The site on this target poses a mixed chemical problem. Its centre is greasy, built from Leu67, Val70, Ala71, Pro98 and Ile101, but acidic residues (Asp24, Glu99, Glu102) and polar ones (Ser64, Gln74) sit around it. A binder has to cover the first group without stranding the second.

The target is an RCK C-terminal domain-containing protein from Streptomyces. The binder is a nanobody, a single antibody domain that reaches its target mainly through three loops, CDR1 to CDR3. Every structure and every effect on binding described here comes from a prediction model, not from a laboratory test.

Target sequence: MRLEVQVASGAGNLRSLQGWLRSDPQVRRSATVEVRGSSPRPGEMGTALDVLQLVTGNGWSAASFVLALVAWRQTRPQRPRVEIRRGDTVIILTDCLPEEIERATRALDADEGGEEEQAQ

Starting nanobody: QVQLVESGGGLVQAGGSLRLSCAASGFTSSNSIEGWYRQAPGKEREFVAAIFGRGGGIYYADSVKGRFTISRDNAKNTVYLQMNSLKPEDTAVYYCAVWDFSGGPGGKPSRYWGQGTQVTVSS

Predicted structure:
């Protein structure tokens, strides 16, 4: 599956996250992680923004990804807002409550996300 | 099976301290969240504190920041909640909780709760 990740504030945060995820053994072995330009979405104001694109493969663990992302976010001085997009599904990590992490993990699981996309 | 046993609750005067313990068995995972929730009479269960696996750090509810400290002893597989400067509004049943993201068939997250321990803070 294909994921796009945006992070608030600071041009360096996206590159920092790229390096962090590429260094995580679970994420590295099951996804490619690249910085890409994105087109503005319908109803979104502004110009194309850089995003972190993940293309997932065999052995993908949504939990490993989400927990690694939370760990990276903890290293930032202001814990920047993180937005994860999978097609039309958008996940925003704000308070990082355990229930939010559980929901994000379910939404980024290949089987769960695939069913939701088909239902729409 | 995962079992969570809380201890350390009791009656304490306002301004006092308590340390809660949650001993876990049947659980070993770095892909986990371990934490504490509480429920006062007539209220919904609310988040208190959590330790995130994989270096995700420690998180507190705003109402307890600076007063409560969560920690973990990996050798004992036990999570602690040190509660200082207790207030009457901290009175609740405190529950230990674990989210195990590596367990269960199909790799779905599993959520476990302890039985709870009563904390009563008198004015």
């Amino acid at each position: 599956m294909r994921l796009e990740v945006q992070v608030a504030s600071g041009a360096g945060n996206l590159r920092s996250l790229q390096g962090w995820l590429r260094s995580d053994p679970q994420v590295r072995r099951s996804a490619t992680v690249e910085v890409r330009g994105s087109s503005p979405r319908p109803g979104e104001m502004g110009t194309a923004l850089d995003v972190l694109q993940l293309v997932t493969g065999n052995g993908w663990s949504a939990a490993s990804f989400v927990l690694a992302l939370v760990a990276w976010r903890q290293t930032r001085p202001q814990r920047p807002r993180v937005e994860i997009r999978r097609g039309d599904t958008v996940i925003i990590l704000t308070d990082c409550l355990p229930e939010e992490i559980e929901r994000a993990t379910r939404a980024l699981d290949a089987d769960e996300g695939g069913e939701e996309e088909q239902a729409q | 099976q995962v079992q969570l046993v809380e201890s350390g609750g009791g009656l304490v005067q306002a301004g006092g301290s308590l340390r809660l313990s949650c001993a876990a068995s049947g659980f070993t995972s770095s892909n986990s969240i371990e934490g504490w929730y509480r429920q006062a009479p007539g209220k919904e269960r609310e988040f208190v504190a959590a330790i995130f696996g994989r270096g995700g750090g420690i998180y507190y509810a705003d109402s307890v920041k600076g007063r409560f400290t969560i920690s973990r002893d990996n050798a004992k597989n036990t999570v602690y909640l040190q509660m200082n400067s207790l207030k009457p509004e901290d009175t609740a049943v405190y529950y230990c909780a674990v989210w195990d993201f590596s367990g269960g068939p199909g790799g779905k997250p599993s959520r476990y709760w302890g039985q709870g321990t009563q904390v009563t803070v008198s004015s």

Numbering runs sequentially along each chain, not by an antibody scheme. Each mutant is compared with the parent, the best design so far.

## Mutant 1: positions 54 and 108

What happens when R54I and K108R are made together? In the parent, Arg54 in CDR2 forms a salt bridge with the target's Asp24 and rests against Leu67. Lys108 in CDR3 only grazes the target's Asp109 and Glu112.

Result: Predicted affinity falls sharply, and the parent stays. The model can't place the mutant with confidence, so there are no new contacts to read. K108R keeps its positive charge, whereas Ile54 can't pair with Asp24; that lost charge is a plausible cause, though the two replacements aren't separated.

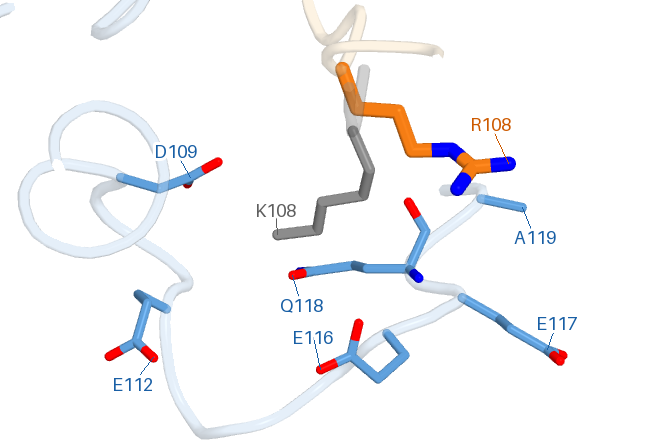
The K108R replacement near target residues Asp109, Glu112 and Glu116, with the old side chain in gray, the new one in orange and the target's residues in blue. Each close-up shows one of several predicted models, with close polar atoms joined by dashes; only those that persist from model to model count as bonds in the text.

## Mutant 2: positions 59 and 109

Can Y59N and P109D serve the edge of the site? Tyr59 in CDR2 lies against the target's Val70 and Cys96 and hydrogen-bonds to Gln74. Pro109 in CDR3 touches the target's Glu102 and Arg106.

Result: The modelled interface improves, and both replacements carry forward into a new parent. Asn59 now hydrogen-bonds to the backbone of the target's Asp95, while Asp109 has no lasting contact. A small polar side chain may suit this spot, but the gain belongs to the pair.

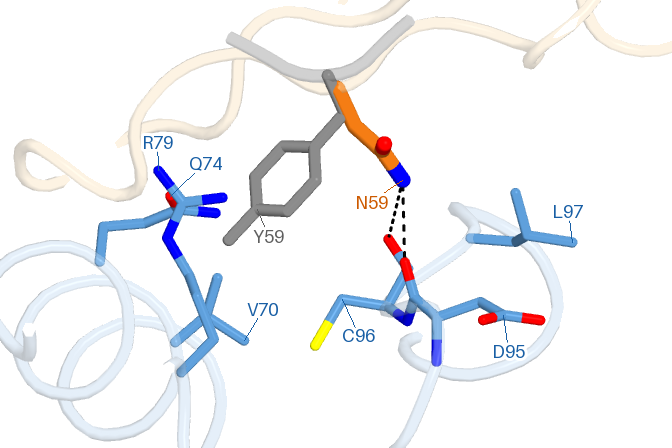
The Y59N replacement beside target residues Val70, Gln74, Asp95 and Cys96.

## Mutant 3: positions 33, 52 and 56

How does the greasy centre respond to I33D, F52L and G56D? Ile33 in CDR1 sits against the target's Pro98 and Ile101. Phe52 in CDR2 covers Val70, Cys96, Pro98 and Ile101, and Gly56 just brushes Val70, Ala71 and Gln74.

Result: This is a much poorer predicted binder, so the parent is kept. Its position on the target is uncertain. Two new negative charges beside largely nonpolar residues are a likely problem, but the share of each replacement is unknown.

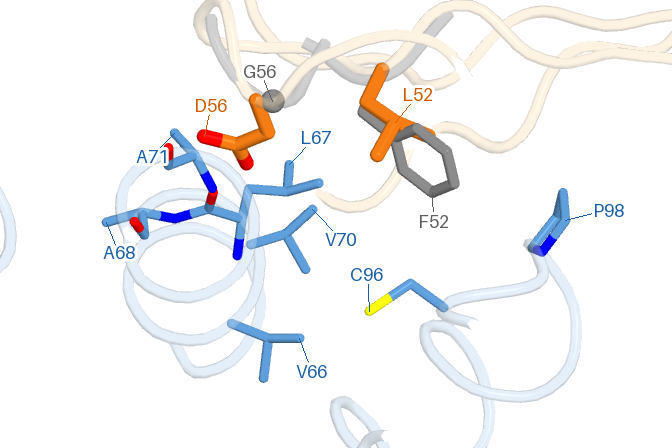
The F52L and G56D replacements laid onto the parent's pose, near target residues Val70, Ala71, Cys96 and Pro98.

## Mutant 4: positions 56 and 59

What do G56D and N59W do side by side in CDR2? Gly56 makes only slight contact with the target's Val70, Ala71 and Gln74. Asn59 holds its hydrogen bond to the backbone of Asp95.

Result: A large predicted loss; neither replacement is kept. The model gives no reliable placement. Trp59 is far bulkier than Asn and lacks its amide, which may cost the Asp95 bond, while Asp56 again brings charge to a mostly nonpolar patch.

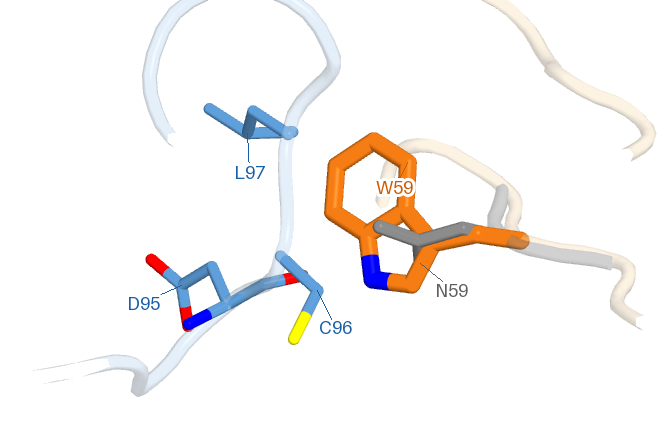
The N59W replacement laid onto the parent's pose, near target residues Asp95, Cys96 and Leu97.

## Mutant 5: positions 52 and 54

Could F52Q and R54N, both polar, take over the middle of CDR2? Phe52 covers the target's Val70, Cys96, Pro98 and Ile101. Arg54 pairs with Asp24 and leans on Ser64 and Leu67.

Result: The pair is expected to hurt binding badly, and the parent is unchanged. No trustworthy arrangement emerges. Gln52 gives up an aromatic ring and Asn54 a positive charge, so either loss, or both, could be responsible.

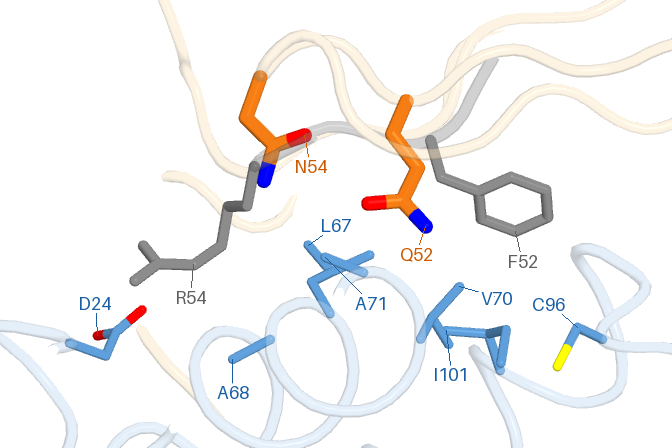
The F52Q and R54N replacements laid onto the parent's pose, near target residues Asp24, Leu67, Val70 and Ile101.

## Mutant 6: positions 56 and 99

What follows from G56P in CDR2 and W99L in CDR3? Gly56 merely skims the target's Val70, Ala71 and Gln74. Trp99 lies on Pro98 and Glu102 and hydrogen-bonds to Glu102.

Result: The modelled interface deteriorates, and the parent remains. The binder shifts on the target. Pro56 finds Trp20 and Thr75, and the binder's Asp109 gains a salt bridge with Arg106, but Leu99 keeps only Glu102, and Arg54 loses its contact with Ser64 and Leu67. Leucine's smaller, non-aromatic side chain probably covers less, though the shift blurs the cause.

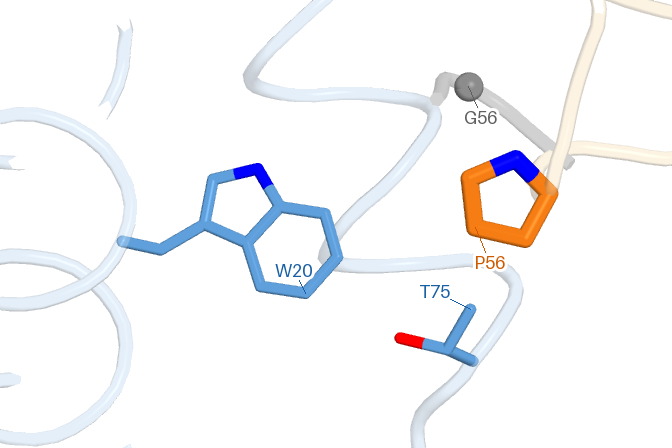
The G56P replacement near target residues Trp20 and Thr75, with the old binder laid onto the new pose.

## Mutant 7: positions 33 and 54

Do I33H and R54Y work as ring-bearing alternatives? Ile33 sits against the target's Pro98 and Ile101. Arg54 holds its salt bridge with Asp24 and touches Ser64 and Leu67.

Result: Predicted affinity drops heavily, so both are discarded. The mutant's placement is too uncertain to interpret. His33 is more polar than Ile, and Tyr54 carries no charge to offer Asp24; the two effects can't be told apart.

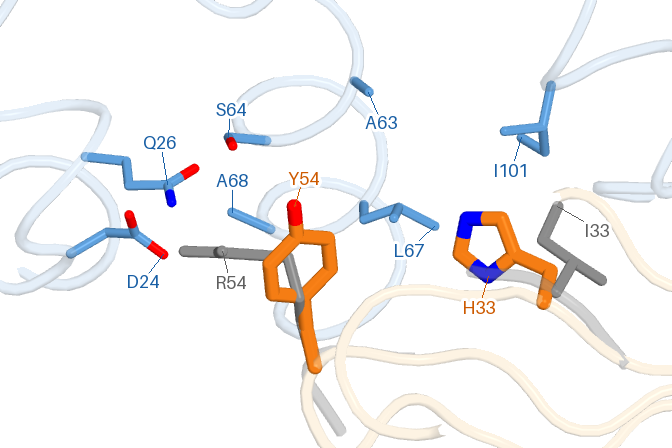
The I33H and R54Y replacements laid onto the parent's pose, near target residues Asp24, Ser64, Leu67 and Ile101.

## Mutant 8: positions 53 and 55

Is there room for charge in the glycine-rich tip of CDR2, with G53R and G55D? Gly53 comes close to the target's Leu67, and Gly55 to Ala71, both only lightly.

Result: The mutant is expected to bind far less well, and the parent holds. Its pose can't be trusted. Larger, charged side chains facing Leu67 and Ala71 are a poor match in polarity, which may explain the loss.

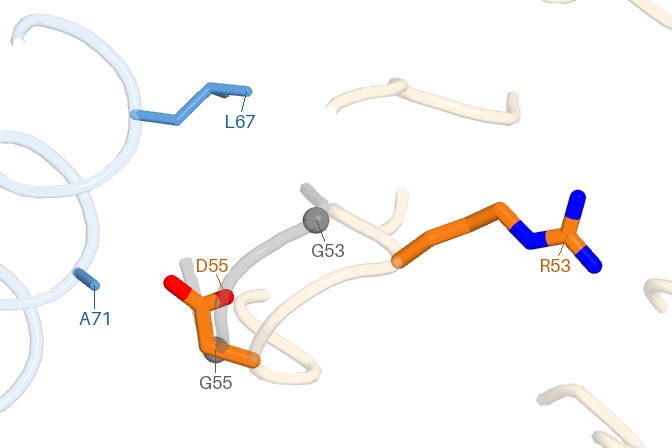
The G53R and G55D replacements laid onto the parent's pose, near target residues Leu67 and Ala71.

## Mutant 9: positions 31, 32 and 101

What do N31Q, S32L and F101I change across CDR1 and CDR3? Asn31 hydrogen-bonds to the target's Ser64 and rests on Leu67, which Ser32 only grazes. Phe101 lies on Ala63, Glu102 and Thr105.

Result: A predicted loss, though not among the large ones, leaves the parent in place. Gln31 bonds to both Ser61 and Ser64, Leu32 finds no stable partner, and Ile101 trades Thr105 for Leu67. Meanwhile Arg54, itself unaltered, loses its salt bridge with Asp24. That lost charge pairing probably outweighs the new contacts.

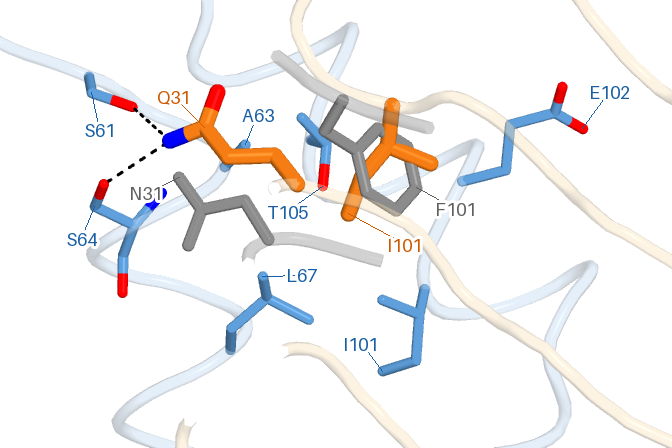
The N31Q and F101I replacements near target residues Ser61, Ala63, Ser64, Leu67 and Glu102.

## Mutant 10: positions 32 and 57

Can S32W and G57N add useful surface? Ser32 scarcely meets the target's Leu67, and Gly57 scarcely meets Gln74.

Result: It is a poorer predicted binder, and the parent stays. Trp32 still gains little from Leu67. Asn57 hydrogen-bonds to Gln74 and to the backbone of Val70, and lies against Ala71 and Gln74, while Phe101 lets go of Thr105. These contacts don't explain the loss.

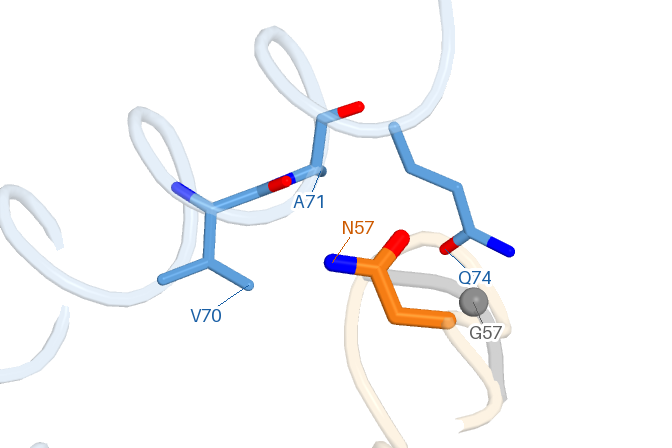
The G57N replacement near target residues Val70, Ala71 and Gln74.

## Mutant 11: positions 31 and 54

How do N31Q and R54Y behave together? Asn31 bonds to the target's Ser64 and touches Leu67. Arg54 pairs with Asp24 and leans on Ser64 and Leu67.

Result: The predicted loss is large, and the parent is retained. Here the new contacts can be read: Gln31 keeps Ser64 but leaves Leu67, while Tyr54 hydrogen-bonds to Asp24 and rests on Leu67 and Ala68. Tyr54 reaches the right neighbours, so its missing positive charge is the likelier weakness.

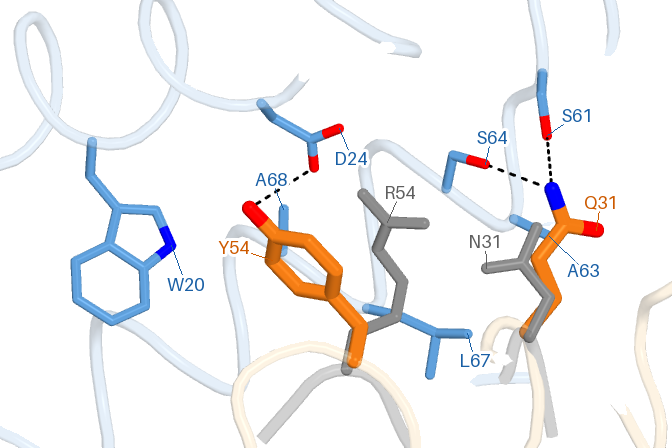
The N31Q and R54Y replacements near target residues Asp24, Ser64, Leu67 and Ala68.

## Mutant 12: positions 54, 59 and 110

What do R54I, N59Y and S110P do to the parent? Arg54 holds Asp24, Ser64 and Leu67 on the target. Asn59 bonds to the backbone of Asp95, and Ser110 in CDR3 has no steady partner.

Result: Predicted affinity falls steeply; nothing is carried forward. The model settles on no dependable pose. Ile54 can't replace the charge facing Asp24, a plausible contributor, but three replacements at once hide their separate effects.

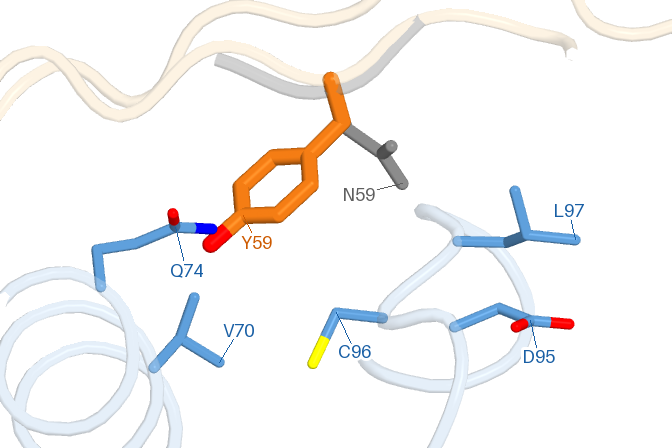
The N59Y replacement laid onto the parent's pose, near target residues Val70, Gln74, Asp95 and Cys96.

## Mutant 13: positions 52 and 99

Does the interface accept F52W and W99M? Phe52 covers the target's Val70, Cys96, Pro98 and Ile101. Trp99 lies on Pro98 and Glu102, with a hydrogen bond to Glu102.

Result: The modelled interface deteriorates greatly, and the parent is kept. The binding arrangement is unclear. Trp52 is bulkier than Phe, and Met99 has no aromatic ring; either could be at fault.

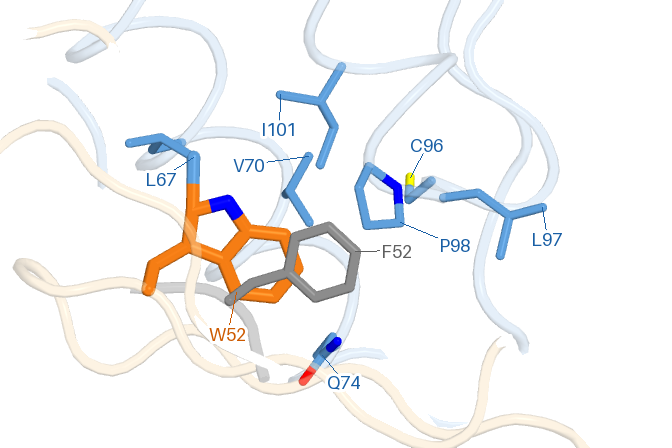
The F52W replacement near target residues Val70, Cys96, Pro98 and Ile101.

## Mutant 14: positions 52, 53 and 101

What do F52Y, G53P and F101Y bring? Phe52 covers the target's Val70, Cys96, Pro98 and Ile101, and Gly53 lightly meets Leu67. Phe101 lies on Ala63, Glu102 and Thr105.

Result: The trio is expected to help, and all three replacements enter the new parent. Tyr52 keeps Val70 and hydrogen-bonds to the backbone of Cys96. Pro53 rests on Leu67, and Tyr101 touches Leu67, Ile101 and Glu102 while bonding to the backbone of Pro98. Both tyrosines keep an aromatic ring and add a polar hydroxyl, a likely advantage at this mixed surface, though no replacement is tested alone.

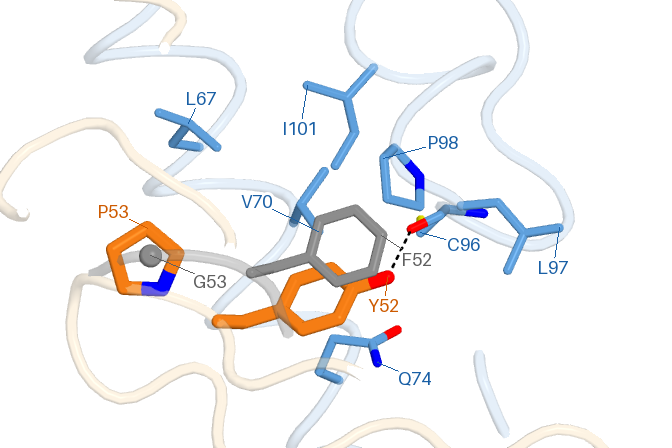
The F52Y and G53P replacements near target residues Leu67, Val70, Cys96 and Pro98.

## Mutant 15: positions 31, 54 and 99

How does the parent take N31H, R54D and W99R? Asn31 bonds to the target's Ser64 and touches Leu67. Arg54 pairs with Asp24, bonds to Ser64, and rests on Leu67 and Ala68. Trp99 lies on Pro98, Glu99 and Glu102.

Result: A severe predicted loss leaves the parent standing. No pose is reliable enough to read. Asp54 would put negative charge opposite Asp24, where repulsion is likely, but the other two replacements may contribute.

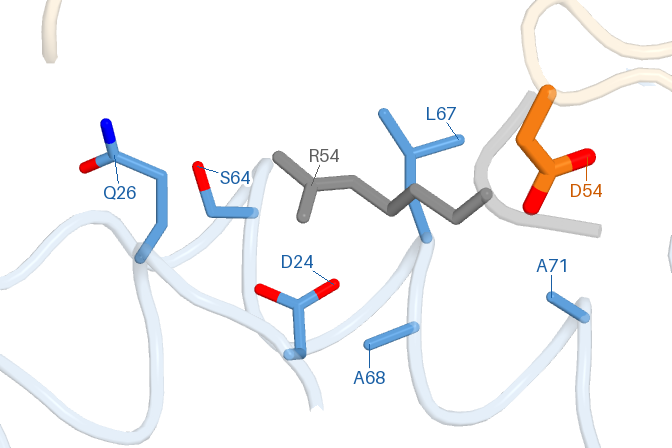
The R54D replacement laid onto the parent's pose, near target residues Asp24, Ser64, Leu67 and Ala68.

## The overall best

The best design is mutant 14, which combines Y59N, P109D, F52Y, G53P and F101Y. It is a better predicted binder than the starting nanobody, and its modelled interface carries moderate confidence.

Final nanobody: QVQLVESGGGLVQAGGSLRLSCAASGFTSSNSIEGWYRQAPGKEREFVAAIYPRGGGINYADSVKGRFTISRDNAKNTVYLQMNSLKPEDTAVYYCAVWDYSGGPGGKDSRYWGQGTQVTVSS

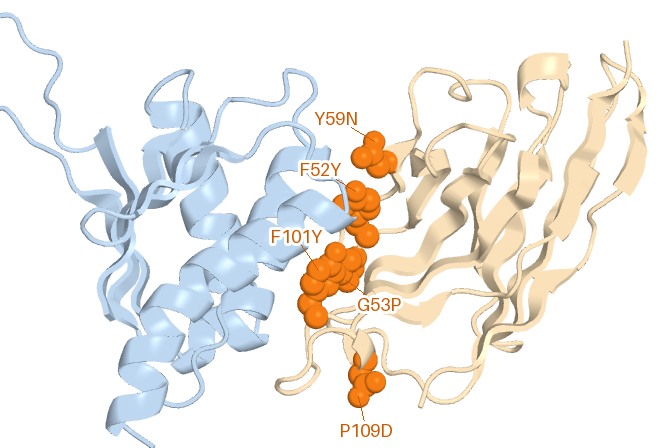
The whole final complex, with the target in pale blue, the binder in pale orange and the side chains that differ from the start as orange spheres.

## What this target wants from a binder

The predictions favor a positive charge at binder position 54, facing the target's Asp24. Ile, Asn, Tyr and Asp there all appear in mutants with large predicted losses, always alongside other replacements.

They also favor aromatic side chains that can hydrogen-bond at 52 and 101, where Tyr serves in the best design. Aromaticity alone may not be enough at 52, since Trp appears in a mutant that fares badly. Trp99 is worth keeping: Leu, Met and Arg all come with losses. So is a nonpolar residue at 33, where Asp and His do.

Small polar Asn suits positions 31 and 59, with partners at Ser64 and the Asp95 backbone. At 53, compact Pro is accepted, while Arg features in a large loss. Charge at 55 or 56 is best avoided, and Pro56 and Asn57 also sit in weaker mutants, so added contacts there are no guarantee. Tyr37 and Arg111, which meet Glu99 and Glu102 in the final model, are never varied; keeping them is prudent rather than proven.

Because every mutant combines replacements, these are leanings, not isolated effects.